# Shaping a minibinder against a Thermus YlxR protein

The target was a YlxR domain-containing protein from Thermus, or possibly one domain of it. Its site combined an exposed strand, a neighboring helical face and the loops beside them.

Target sequence: MKHVPIRMCVACRRRRPKGELLRILVTEEGFVIDPSGKRPGRGAYVCPDSPECRSEKRLRRFAGAKARALAEALAAYLGGEDGQGKDLPAG

Starting 64-residue minibinder: MIIITIEKNGKRYTFRVFIAREDGKVVAFVIILPEDADDEVFEEFREIIRKLLKRLKEEEEEEQ

Predicted structure:
Amino acid sequence: MKHVPIRMCVACRRRRPKGELLRILVTEEGFVIDPSGKRPGRGAYVCPDSPECRSEKRLRRFAGAKARALAEALAAYLGGEDGQGKDLPAG
Amino acid sequence: MIIITIEKNGKRYTFRVFIAREDGKVVAFVIILPEDADDEVFEEFREIIRKLLKRLKEEEEEEQ
Repeated sequence: MKHVPIRMCVACRRRRPKGELLRILVTEEGFVIDPSGKRPGRGAYVCPDSPECRSEKRLRRFAGAKARALAEALAAYLGGEDGQGKDLPAG
Repeated sequence: MIIITIEKNGKRYTFRVFIAREDGKVVAFVIILPEDADDEVFEEFREIIRKLLKRLKEEEEEEQ
């Protein structure tokens, strides 16, 4: 029998199965968005399905001065809220 | 955003890099890792990023 690891989103603080969250590797150089979820090292997790969880404001407690860059990277990876084409179905 | 490409064993790996600044100074990078990069490619990339961060910080000090 296997249990499912639970992690907490650093932005909204909801607890979810690890597989539902996007992993952020914390490094000396900053952050790495790790889509595989398999890289060794200290990980943090964020909800990929909630636009508010990739906002600079919600990320500031976790990322501090790096929150803006982290928000921009998450938006670019997940399909941007800053994007043109707000009429697009994916939007 | 900066795009960095590493070629290894005939494959190309593209990293998207975002710059984190504090008070106008570069303090960190946020990197989107390609899913097919193995640990060796990732570590090679981290070495490049460490050197880039050091160079950018040195250039900012010289401009001050």

None of these binders was made or assayed; all structures and outcomes are predictions.

In the starting model, the binder's third strand paired with the backbone of target Glu29, Phe31 and Ile33. Side chains from the binder's sheet met the target's helical face, while its helix reached target Glu29 and Arg39. Each trial changed the best binder so far, called the reference.

## The sheet and the adjoining loop

Trial 1 put isoleucine in place of Ala28, alanine in place of Glu35 and phenylalanine in place of Ala37, and ranked far worse than the start. Ile28 still met target Lys66, but binder Ala20 no longer did. Position 35 lost its hydrogen bond to target Tyr77, and position 37 its backbone hydrogen bond to target Arg39. Either crowding in the sheet or a loosened loop could have been responsible.

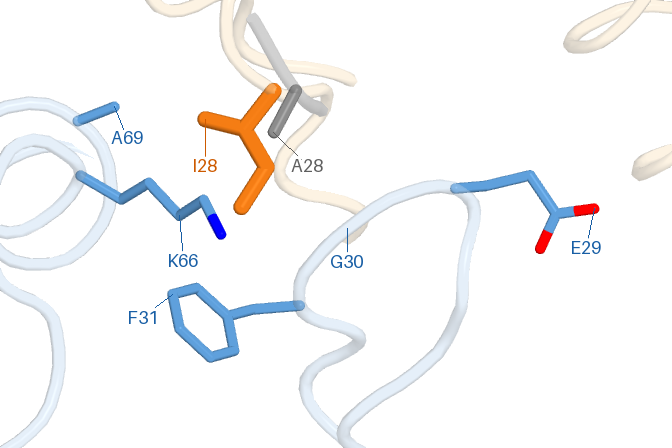
Isoleucine in place of Ala28 near target Lys66, with the old side chain gray, the new one orange and target residues blue. Here and below, any dashes link polar atoms that lie close in one sampled model; the text counts only contacts that most of the models share.

With leucine in place of Glu35 and glutamate in place of Asp38, trial 2 ranked about level and was not adopted. Leu35 gave up the bond to target Tyr77 but lay against target Pro35 and Ser36, perhaps compensating. Position 38 bonded to target Arg39 through its backbone, which glutamate could do too.

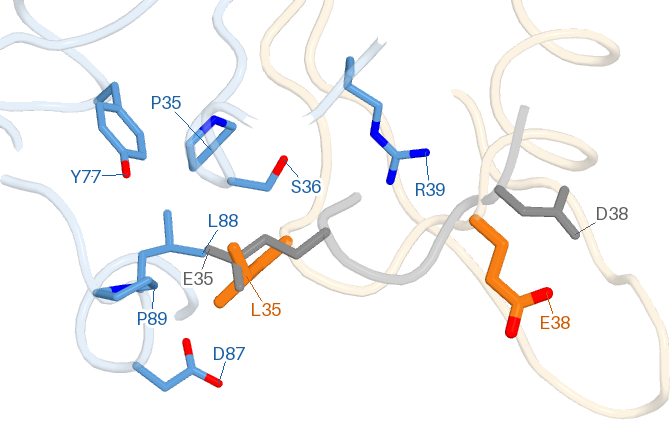
Leucine in place of Glu35 and glutamate in place of Asp38, with target Pro35, Ser36 and Arg39.

Trial 3 combined serine in place of Phe18, isoleucine in place of Val30 and alanine in place of Arg46, and predicted affinity fell. Serine could not cover target Glu72, Ala73 and Ala76 as the ring had, and Ala46 lost arginine's salt bridge to target Glu29. Ile30 kept valine's partners, making the shortened side chains the likelier causes.

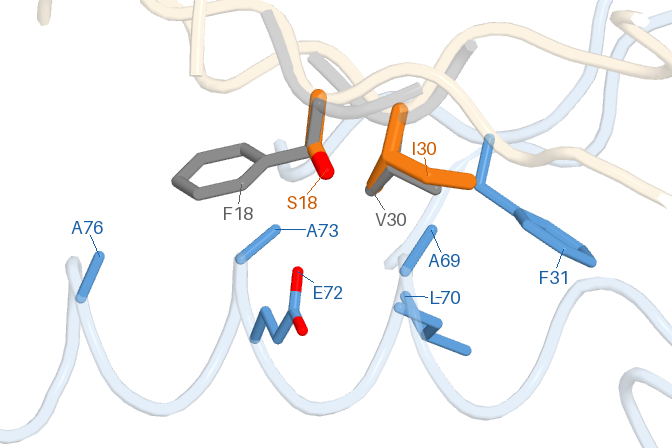
Isoleucine in place of Val30 and serine in place of Phe18, with target Phe31, Glu72 and Ala73.

## The binder's helix

In trial 4, leucine in place of Asp39 and methionine in place of Arg46 gave a design predicted to bind better, which became the reference. Leu39 exchanged a salt bridge with target Arg39 for contact with target Pro40. Met46 left target Thr27 and Glu29 for target Val32. Exposed salt bridges compete with water, so covering nonpolar surface may have been worth more, though neither change was tried alone.

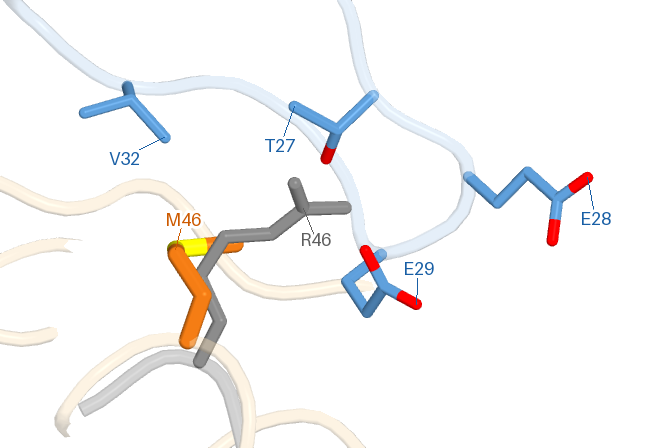
Methionine in place of Arg46, with target Thr27, Glu29 and Val32.

## The paired strand and its surroundings

Trial 5 introduced methionine in place of Ile32 and asparagine in place of Leu33, and predicted affinity fell sharply. Met32 kept target Ala73 and Tyr77 and added Ala76. Asn33, however, lost leucine's backbone bond to target Ile33 and its close fit against target Val32, Asp34 and Arg39. A polar residue here may have frayed the end of the strand pairing.

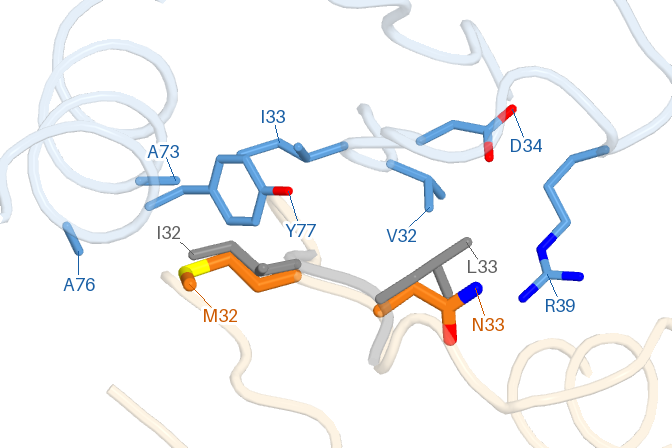
Asparagine in place of Leu33 and methionine in place of Ile32, with target Val32, Ile33 and Tyr77.

Valine in place of Ile19 and glutamine in place of Ala37 ranked lower in trial 6. Position 19 only grazed target Ala69 either way. Gln37 still hydrogen-bonded to target Arg39, but binder Leu39 and Phe42 parted from target Pro40 and Leu25, respectively, suggesting that the binder's helix had shifted.

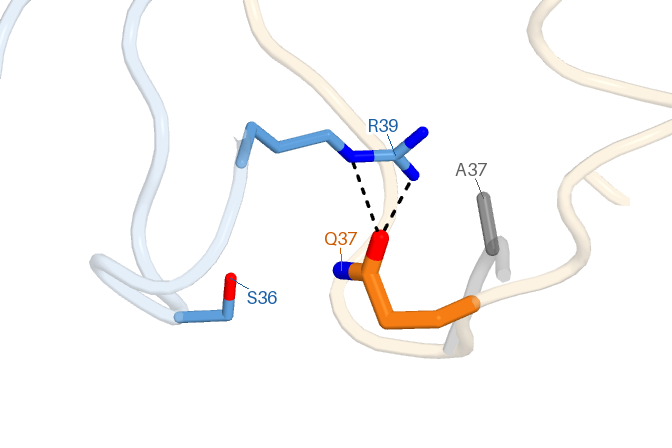
Glutamine in place of Ala37, with target Ser36 and Arg39.

Trial 7 used tyrosine in place of Phe29, alanine in place of Phe42 and phenylalanine in place of Met46; the predicted effect was strongly negative. Tyr29 preserved the backbone pairing, and Phe46 still met target Val32. The clearest loss was the ring at position 42, which had spanned target Leu25, Val32 and Arg39. Alanine probably left that patch uncovered.

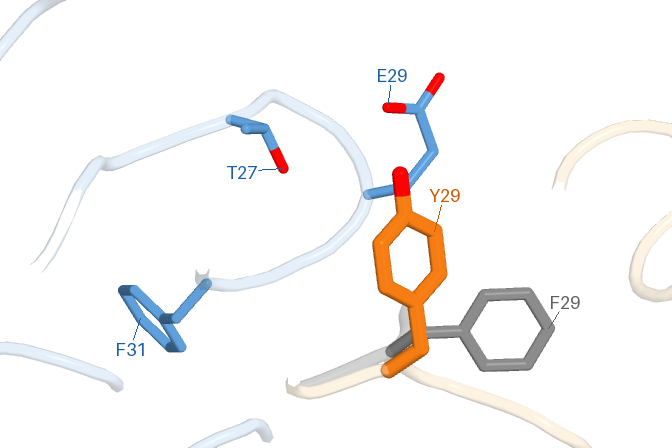
Tyrosine in place of Phe29, with target Thr27, Glu29 and Phe31.

## Around target Ala73 and Tyr77

Methionine in place of Ile32 and tryptophan in place of Glu35 ranked far lower in trial 8. Both original residues had contacted target Tyr77. The variant could not be placed reliably on the target, so its contacts offered no explanation.

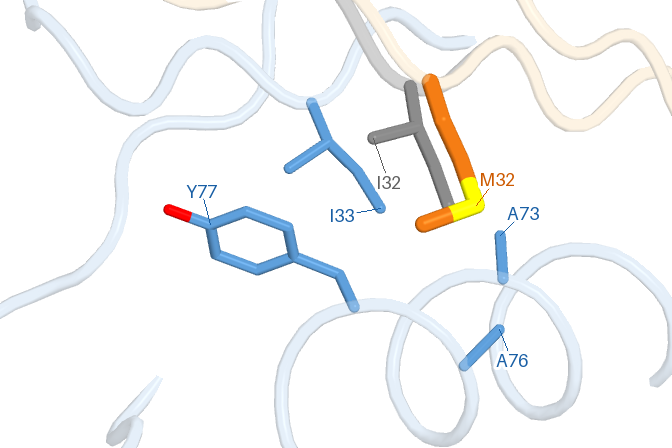
Methionine in place of Ile32, overlaid on the reference's pose near target Ala73 and Tyr77.

Trial 9, with methionine in place of Arg16 and tryptophan in place of Ile32, was predicted to bind much worse. Position 16 lost only glancing contacts. Trp32 reached target Tyr77 but no longer Ala73, and binder Met46 came away from target Val32. The indole may have been too bulky for the space isoleucine occupied.

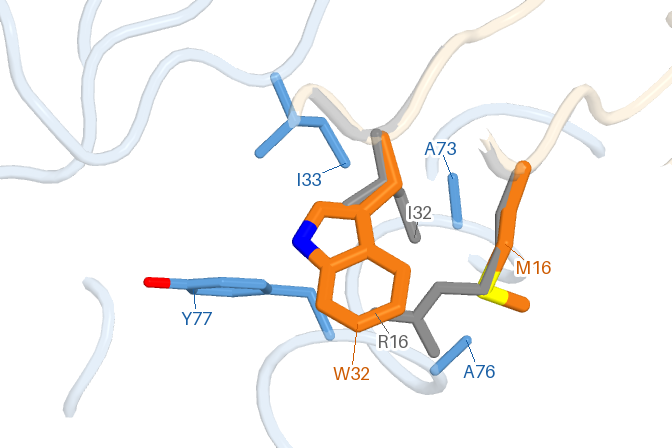
Tryptophan in place of Ile32 and methionine in place of Arg16, with target Ala73, Ala76 and Tyr77.

Trial 10 put arginine in place of both Phe18 and Glu35, and predicted affinity fell steeply. Arg18 retained target Glu72 and Ala73 but lost Ala76. Arg35 bonded to the backbone of target Pro35 instead of to target Tyr77. Laying a charge over the alanine-rich helix may have been costly, as may reversing the charge at position 35.

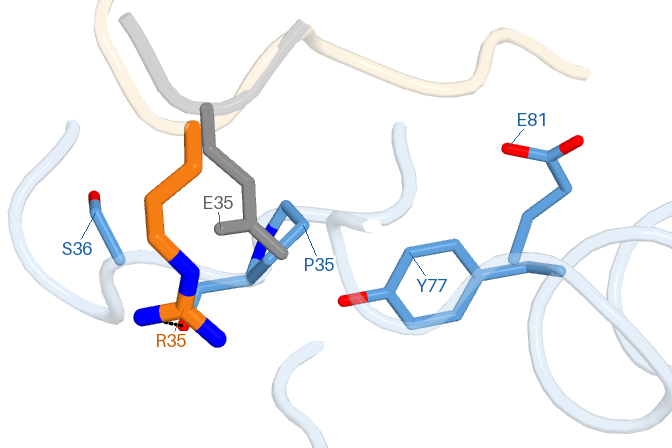
Arginine in place of Glu35, with target Pro35, Ser36 and Tyr77.

## Around target Phe31 and Val32

Trial 11 combined methionine in place of Arg16, tryptophan in place of Ile31 and isoleucine in place of Leu33, and ranked far worse. Position 16 stayed peripheral, the backbone pairing survived, and Trp31 added contact with target Glu29 and Phe31. Yet binder Met46 lost target Val32, and binder Ile32 moved from target Ala73 to Ile33. The large ring may have gained its contacts by displacing its neighbors.

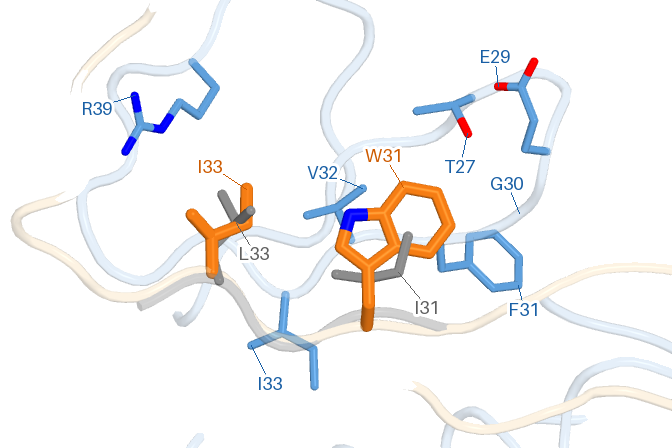
Tryptophan in place of Ile31 and isoleucine in place of Leu33, with target Glu29, Val32 and Arg39.

For tyrosine in place of Ile31, arginine in place of Leu33 and asparagine in place of Leu53, in trial 12, the predicted effect was large and negative. Tyr31 kept isoleucine's contacts, but Arg33 left target Val32 and set a positive charge beside target Arg39, a plausible source of repulsion. Asn53 lost touch with target Glu29, and binder Leu39 and Met46 also lost their nonpolar partners.

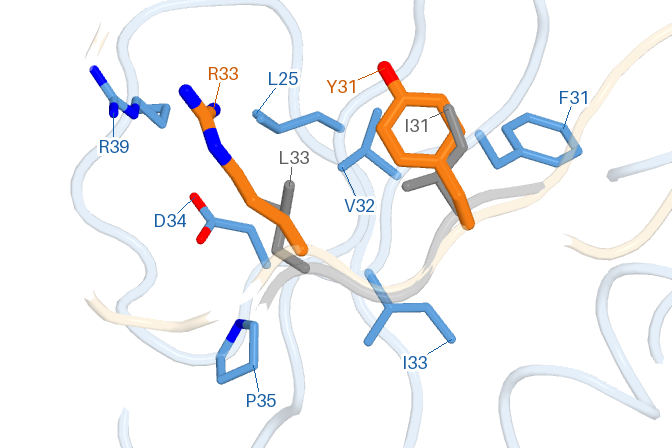
Arginine in place of Leu33 and tyrosine in place of Ile31, with target Val32, Ile33 and Arg39.

Trial 13 carried tyrosine in place of Val30, valine in place of Phe42 and tyrosine in place of Met46, and ranked far lower. No dependable bound arrangement emerged. Val30 had nestled among target Phe31, Ala69, Leu70 and Ala73, where tyrosine might not fit, but the helix changes could also have mattered.

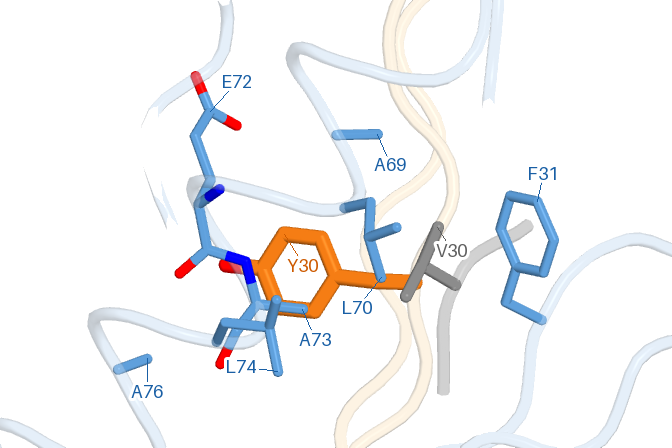
Tyrosine in place of Val30, superimposed on the reference's pose near target Phe31, Leu70 and Ala73.

## The rim of the interface

Leucine in place of Phe18 and aspartate in place of Glu22 left predicted affinity essentially unchanged in trial 14, and the reference stayed. Leu18 covered target Glu72 and Ala73, though not Ala76, while Asp22 still met target Ala65. Arginine at position 18 had reached the same residues, hinting that nonpolar character mattered more there than reach.

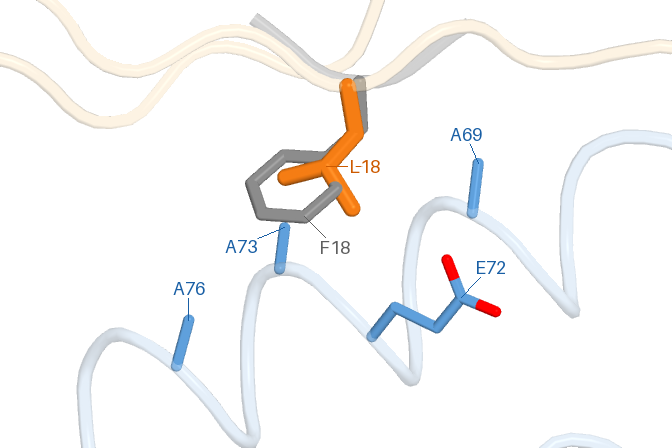
Leucine in place of Phe18, with target Glu72, Ala73 and Ala76.

Trial 15 brought arginine in place of Lys25, serine in place of Val27 and valine in place of Ala37; it ranked higher and became the reference. Position 25 remained off the interface, and Ser27 only brushed target Lys66. Val37 lost the backbone bond to target Arg39, and binder Arg50 its salt bridge to target Glu29. These contacts did not explain the gain.

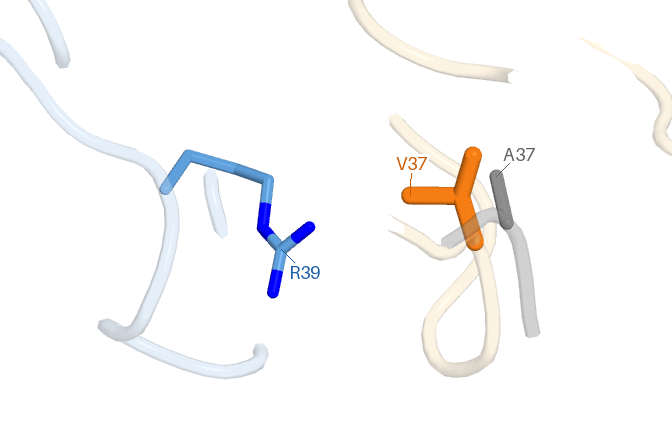
Valine in place of Ala37, with target Arg39.

With tyrosine in place of Arg21 and arginine in place of Lys57, trial 16 was predicted to bind worse. Position 21 still only skimmed target Ala65, and position 57 made no lasting contact. Binder Arg50 even regained its salt bridge to target Glu29, so the cause was unclear.

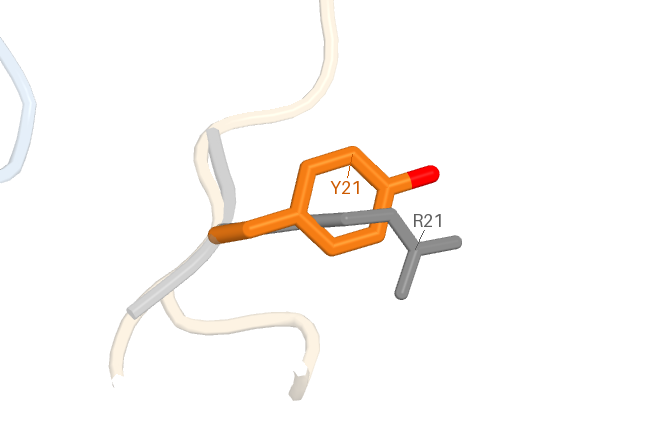
Tyrosine in place of Arg21, with no target residue near enough to draw.

## The interface as a whole

The best design came from trial 15 and was predicted to bind far better than the start, with a confidently modelled interface. It carried Leu39 and Met46 from trial 4, plus Arg25, Ser27 and Val37.

Final sequence: MIIITIEKNGKRYTFRVFIAREDGRVSAFVIILPEDVDLEVFEEFMEIIRKLLKRLKEEEEEEQ

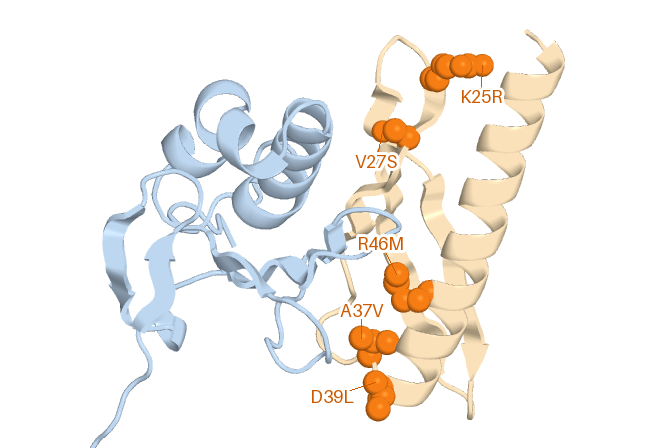
The final complex, with the target pale blue, the binder pale orange and side chains changed from the start as orange spheres.

The predictions favored a binder whose positions 29, 31 and 33 paired with the target's strand, with nonpolar side chains on both sides. Toward the target's helix, that meant small residues at 20 and 28, compact Val30 and Ile32, and phenylalanine or leucine at 18. Toward target Leu25, Val32 and Pro40, it meant binder Ile31, Leu33, Leu39, Phe42 and Met46, with Leu39 and Met46 together preferred over salt-bridging residues. Position 35 accepted glutamate or leucine.

Because changes always came in groups, the cautions are inferences. The predictions favored avoiding large aromatics at binder positions 30 to 32, methionine at 32, polar or positive residues at 33, serine or arginine at 18, and small replacements for Phe42.